The binder in these designs covers a helical face of the acyl carrier protein from Micromonospora. Leucine, valine and alanine give that face some nonpolar surface, while arginines, acidic side chains, a glutamine and a threonine offer charges and hydrogen bonds. All the structures and effects described come from a structure prediction model, and real binding may differ.

The target's sequence: MSSRLVRLVADVLALPVDQVDAQTGPATTAAWVSLRHLQIVAAVEDTYGIAITPREIRAVRSVADLRELLARRGIEE

The starting binder, a nanobody of 115 residues: QLQLVESGGGLVQAGGSMRLSCAASRNILVYEVGWHRQAPGKQRELVAKIYNGSTDYADSVKGRFTISRDNTKNTVYLQMNSLKVEDTAVYYCAAENLYSGRSYWGQGTQVTVSS

Residues are numbered sequentially along each chain, not by an antibody scheme, and CDR1, CDR2 and CDR3 are the nanobody's binding loops. Each design is made from the best one so far, the baseline, and compared with it. We begin with a nanobody that the model cannot place on the target with confidence.

## Design 1: N97D

Binder Asn97, in CDR3, has no contacts we can trust yet. What verdict would you give N97D, which turns its amide into an acid?

Unfavourable: predicted binding goes down. The nanobody's placement stays uncertain, so no contact explains the loss, and Asn97 stays.

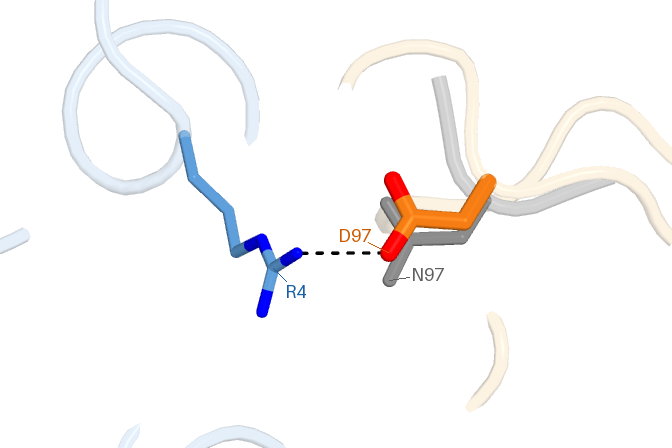
N97D near target Arg4, with the old binder laid onto the new pose, the old side chain gray, the new one orange and the target's residues blue. Each close-up shows one of several predicted models, with close polar atoms joined by dashes; some don't hold up in repeat predictions, and the text doesn't count them.

## Design 2: Y31K

Binder Tyr31, in CDR1, likewise has no established partner. Does Y31K, trading an aromatic ring for a flexible, positive side chain, impair binding?

Yes, binding is predicted to suffer, and we keep the tyrosine. Neither version docks convincingly, so we cannot tell whether the lost ring or the added charge matters.

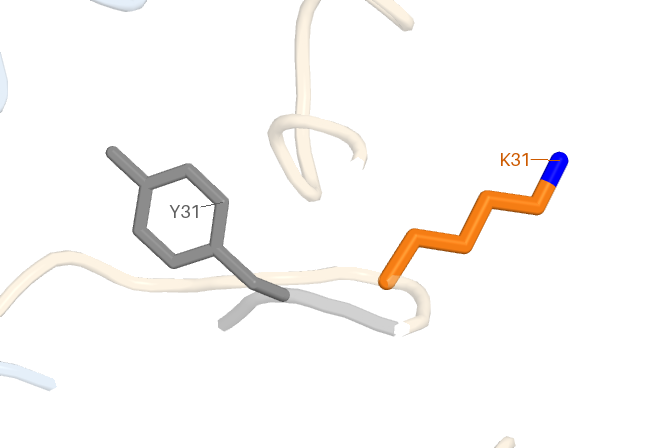
Y31K, with the old binder laid onto the new pose and no target residue near enough to draw.

## Design 3: N52Y/N97S/S100N

Binder Asn52 lies in CDR2, and Asn97 and Ser100 in CDR3, all without reliable contacts. Can you identify the impact of N52Y/N97S/S100N on binding strength?

Computed binding strength decreases, and the baseline stands. The complex remains ill defined, and the blame cannot be divided among the swaps.

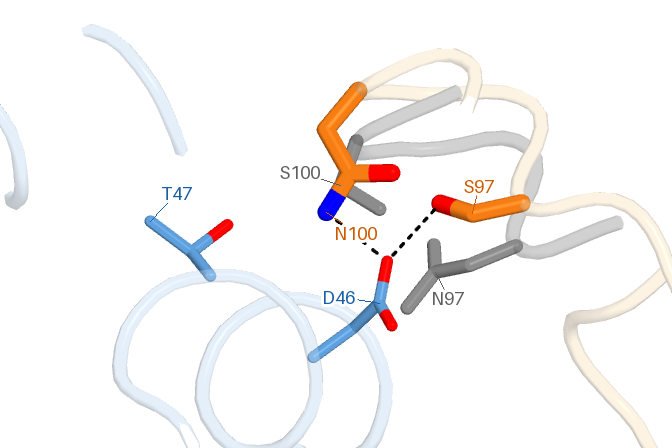
N97S and S100N near target Asp46 and Thr47, with the old binder laid onto the new pose.

## Design 4: N97V

The partners of binder Asn97 are still unknown. Is it true that N97V, a branched, nonpolar replacement of similar size, would leave binding unaffected?

No, binding would be expected to drop, so valine is set aside. The amide may matter, but we have no dependable structure to show how.

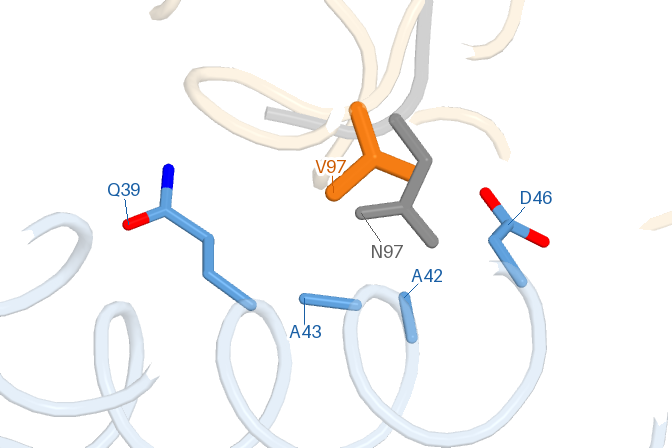
N97V near target Gln39, Ala42, Ala43 and Asp46, with the old binder laid onto the new pose.

## Design 5: L29I/N97H/R102Q

We cannot yet assign contacts to binder Leu29 in CDR1, or to Asn97 and Arg102 in CDR3. Could you tell me whether L29I/N97H/R102Q loses or gains affinity?

It loses predicted affinity, and the baseline is unchanged. With the nanobody still unplaced and the swaps made together, the cause stays open.

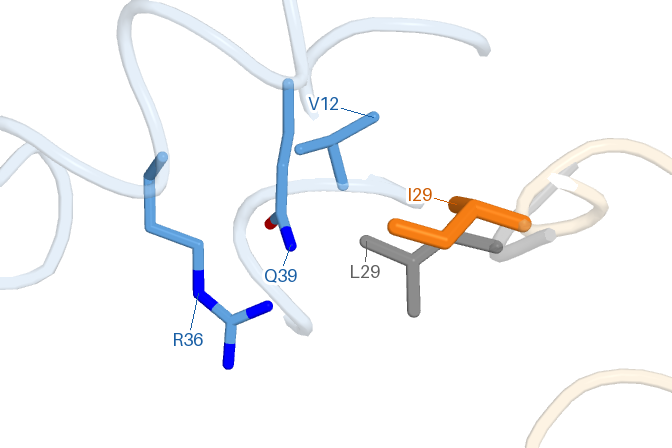
L29I with target Val12, Arg36 and Gln39.

## Design 6: N97Y

Binder Asn97 remains without a known partner. What is your verdict on N97Y, which puts a large aromatic ring into CDR3?

Unfavourable: modelled binding goes down, and asparagine is retained. The pose is again too doubtful to supply a reason.

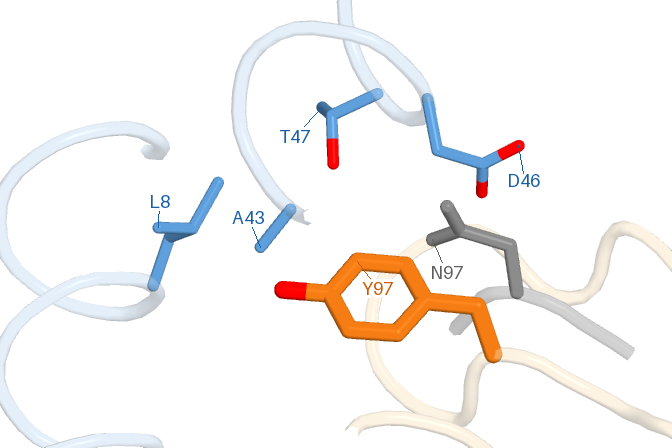
N97Y with target Leu8, Ala43, Asp46 and Thr47.

## Design 7: R102N

Binder Arg102, in CDR3, has no contacts we can name. Does R102N, which shortens the side chain and removes its charge, impair binding?

No, it improves predicted binding and becomes the baseline. The nanobody now settles into a pose we can read, although Asn102 itself makes no consistent contact with the target. Perhaps arginine's bulk or charge hinders the loop's approach, but the contacts do not establish that.

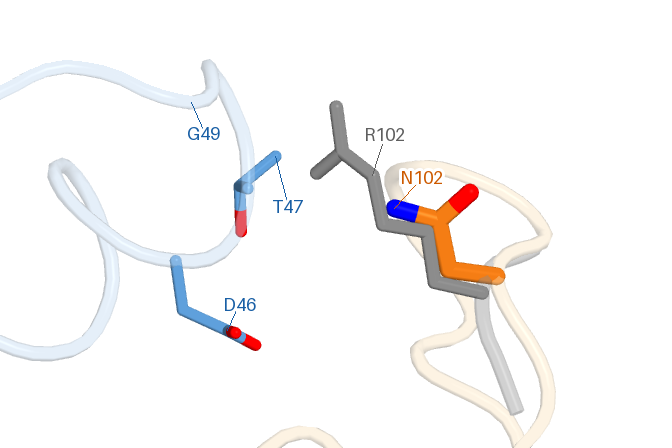
R102N with target Asp46, Thr47 and Gly49.

## Design 8: L29R/Y99D/S100R

Binder Leu29 rests against target Gln39, and binder Ser100 against target Thr47. Tyr99, in CDR3, lies across target Arg4, Arg7, Leu8 and Asp11. It hydrogen-bonds to Asp11 and the backbone of Arg7, while its own backbone bonds to Arg4. What impact does L29R/Y99D/S100R have on binding strength?

Predicted strength decreases sharply, and the swaps are discarded. The model can no longer place the nanobody reliably. Replacing a broad ring with an acid near target Asp11 is a plausible cause, though either new arginine could contribute.

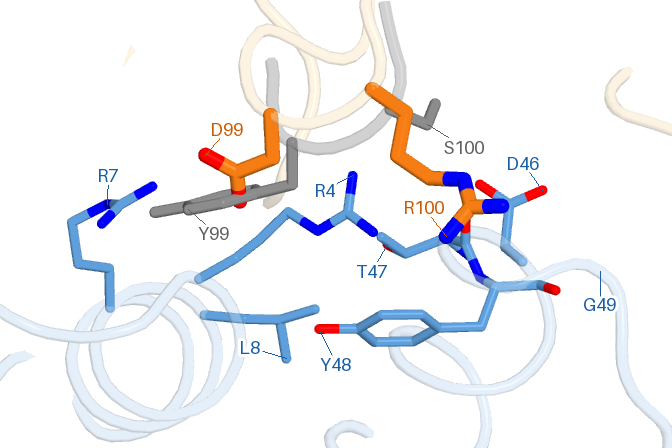
Y99D and S100R laid onto the earlier design's pose, with target residues including Arg4, Arg7, Leu8, Asp46 and Thr47.

## Design 9: V30I

Binder Val30, in CDR1, touches target Ala43. Is it true that V30I, which adds a single carbon, would leave binding unaffected?

No, binding would be expected to rise greatly, and this is our new baseline. Ile30 keeps the contact with target Ala43 and also reaches Asp11. Elsewhere, binder Asn27 now meets target Gln39, and binder Tyr104 meets target Asp46. The slightly longer side chain probably fills space against the helices and helps the neighbouring loops to seat.

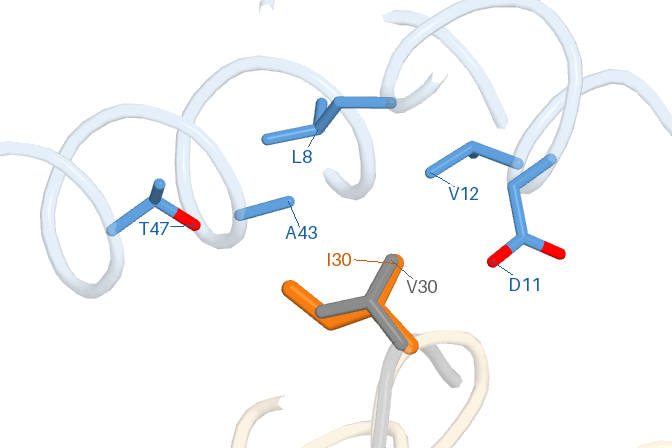
V30I with target Leu8, Asp11, Val12, Ala43 and Thr47.

## Design 10: Y99P

Binder Tyr99 still spans target Arg4, Arg7, Leu8 and Asp11, with the same hydrogen bonds. Would you tell me whether Y99P loses or gains affinity against the baseline?

It loses a great deal of predicted affinity, so tyrosine stays. No trustworthy pose remains. Proline lacks the aromatic ring and hydroxyl, and it also constrains the backbone. Together with the design containing Y99D, this suggests that Tyr99 anchors the interface.

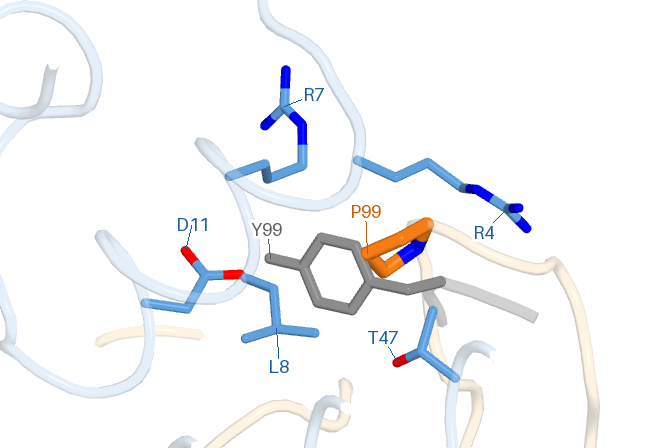
Y99P with target Arg4, Arg7, Leu8, Asp11 and Thr47.

## Design 11: G101D

Binder Gly101, in CDR3, has no lasting contact with the target. How would you judge G101D, which adds an acidic side chain?

Neutral: computed binding is about flat, and the baseline keeps its glycine. Asp101 finds no regular partner either, which probably explains why the charge is tolerated.

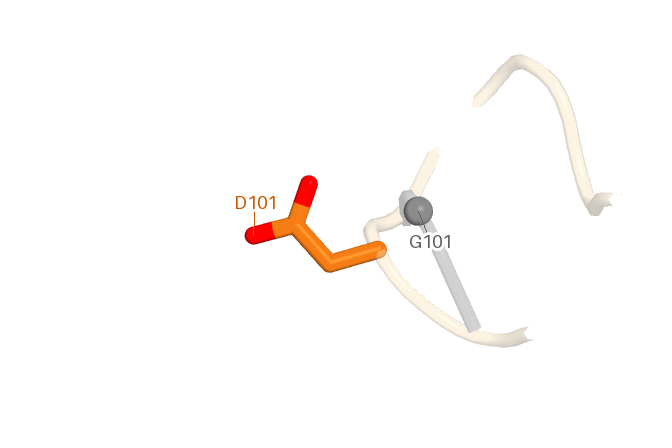
G101D, with no target residue close enough to draw.

## Design 12: S100L

Binder Ser100, in CDR3, sits against target Thr47. Does S100L, bringing a larger, nonpolar side chain, impair binding?

Yes, predicted binding is severely impaired, and serine stays. The nanobody loses its defined placement. There may be room here only for a small residue, or serine may support the loop's shape. Either reading also fits the design containing S100R.

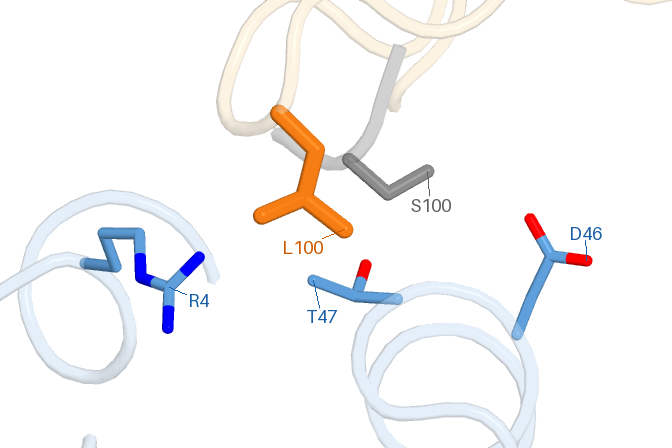
S100L with target Arg4, Asp46 and Thr47.

## Design 13: I30F

Binder Ile30 contacts target Asp11 and Ala43. Can you identify what I30F, with its aromatic ring, does to binding strength?

Modelled strength decreases, so we keep isoleucine. Phe30 touches more of the target, adding Leu8 and Val12, but binder Leu29 loses its contact with target Gln39. The ring may gain its own contacts at the expense of the loop's fit. Valine seems too small for this spot and phenylalanine too large.

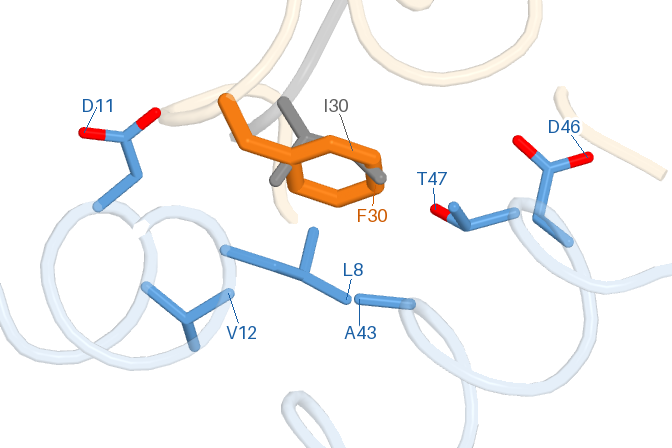
I30F with target Leu8, Asp11, Val12, Ala43, Asp46 and Thr47.

## Design 14: N97R

In the present baseline, binder Asn97 hydrogen-bonds to target Asp46 and Thr47. Is it true that N97R would leave binding unaffected?

No, binding would be expected to drop steeply, and the swap is dropped. A positive charge near Asp46 sounds attractive, yet the model finds no convincing pose. Arginine is probably too long to reproduce the bonds made by the short amide.

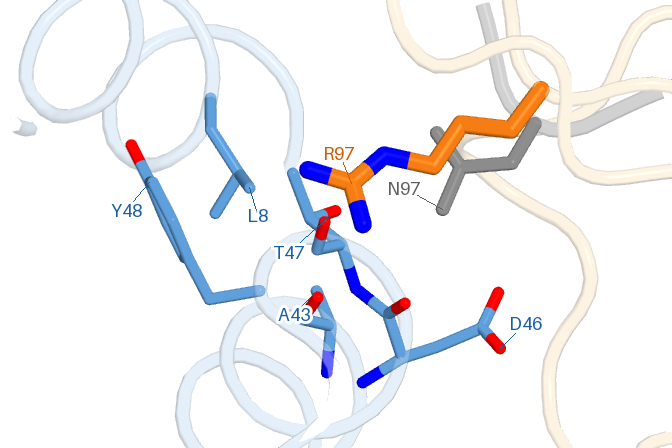
N97R laid onto the earlier design's pose, with target Leu8, Ala43, Asp46, Thr47 and Tyr48.

## Design 15: N97Y

Binder Asn97 bonds to target Asp46 and Thr47 in a baseline that carries R102N and V30I. Could you tell me whether N97Y loses or gains affinity in this setting?

It loses predicted affinity here too, and Asn97 stays. Tyr97 leans on target Ala43 and Asp46 without those hydrogen bonds, and the pose shifts. Binder Arg26 now touches target Glu45 and forms a salt bridge with Asp46, while binder Leu29 moves from target Gln39 to Leu38. Binder Asn27 parts from target Gln39, and binder Ile30 from target Asp11. The new contacts apparently fail to repay what is lost.

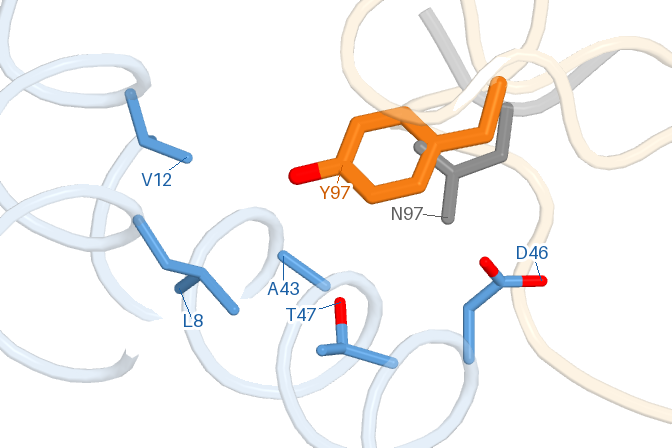
N97Y near target Leu8, Val12, Ala43, Asp46 and Thr47, with the old binder laid onto the new pose.

## Design 16: L29I/D56N/G101D

Binder Leu29 lies against target Val12 and Gln39, while Asp56 in CDR2 and Gly101 in CDR3 have no persistent target partners. What verdict would you give L29I/D56N/G101D?

Favourable: predicted binding goes up, and all three swaps enter the baseline. Ile29 touches the same residues as leucine, Asn56 and Asp101 make no stable contact, and binder Ile30 loses touch with target Asp11. These contacts do not explain the gain. G101D alone is neutral, which points toward the other swaps or the combination, but neither L29I nor D56N is tested by itself.

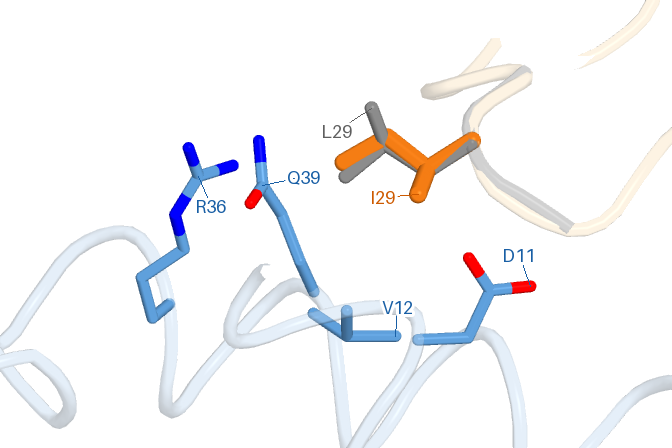
L29I with target Asp11, Val12, Arg36 and Gln39.

## Design 17: Y51H

Binder Tyr51, in CDR2, hydrogen-bonds to target Asp11. Does Y51H, with its smaller ring, impair binding?

No, predicted binding is left essentially intact, and the baseline keeps tyrosine. His51 also bonds to Asp11, suggesting that a hydrogen-bond donor matters more here than the particular ring.

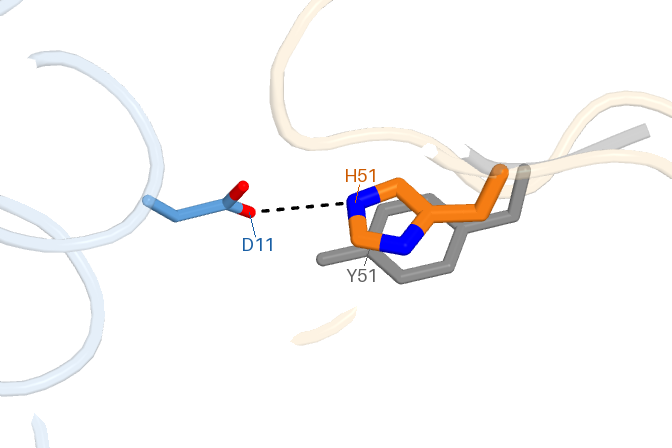
Y51H with target Asp11.

## What does this target want?

The best design overall carries L29I/V30I/D56N/G101D/R102N. It is predicted to bind far better than the starting nanobody, with moderate confidence in the modelled interface.

Its sequence: QLQLVESGGGLVQAGGSMRLSCAASRNIIIYEVGWHRQAPGKQRELVAKIYNGSTNYADSVKGRFTISRDNTKNTVYLQMNSLKVEDTAVYYCAAENLYSDNSYWGQGTQVTVSS

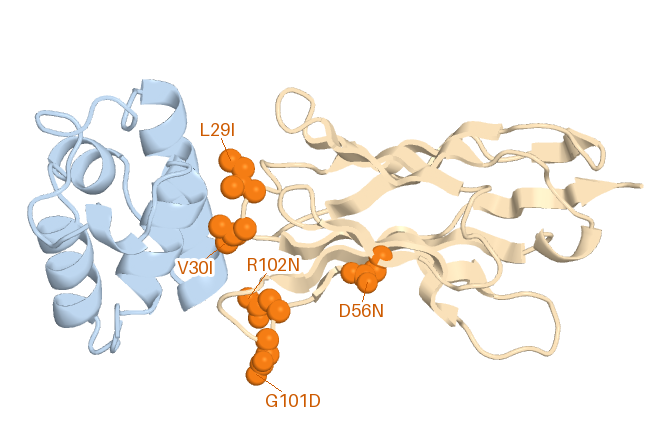
The whole final complex, with the target pale blue, the binder pale orange and the side chains that differ from the start as orange spheres.

In CDR3, the predictions favor tyrosine at position 99, spread over target Arg4, Arg7, Leu8 and Asp11 and hydrogen-bonded to Arg4 and Asp11. They favor a small serine at 100 against target Thr47, and asparagine at 97 bonding to target Asp46 and Thr47. Every design that replaces Asn97 fares worse. Target Asp46 gathers other neutral polar groups as well: binder Tyr31 and Tyr104 hydrogen-bond to it, and in the final model binder Asn102, preferred over arginine, bonds to its backbone.

In CDR1, the predictions favor medium-sized aliphatic side chains, above all Ile30 against target Ala43, with Ile29 beside it on target Val12 and Gln39. Binder Asn27 also touches Gln39, and binder Arg26 forms a salt bridge with target Glu45, although no swap tests either. In CDR2, tyrosine or histidine at 51 can supply the bond to target Asp11. Binder position 101, with no regular contact, accepts glycine or aspartate.

The swaps to avoid are those that remove the tyrosine at 99, put lysine at 31, or bring bulk to 97 and 100 or a phenyl ring to 30. On this surface, the predictions favor side chains that fit closely and preserve hydrogen bonds over those that merely touch more residues or carry an opposite charge.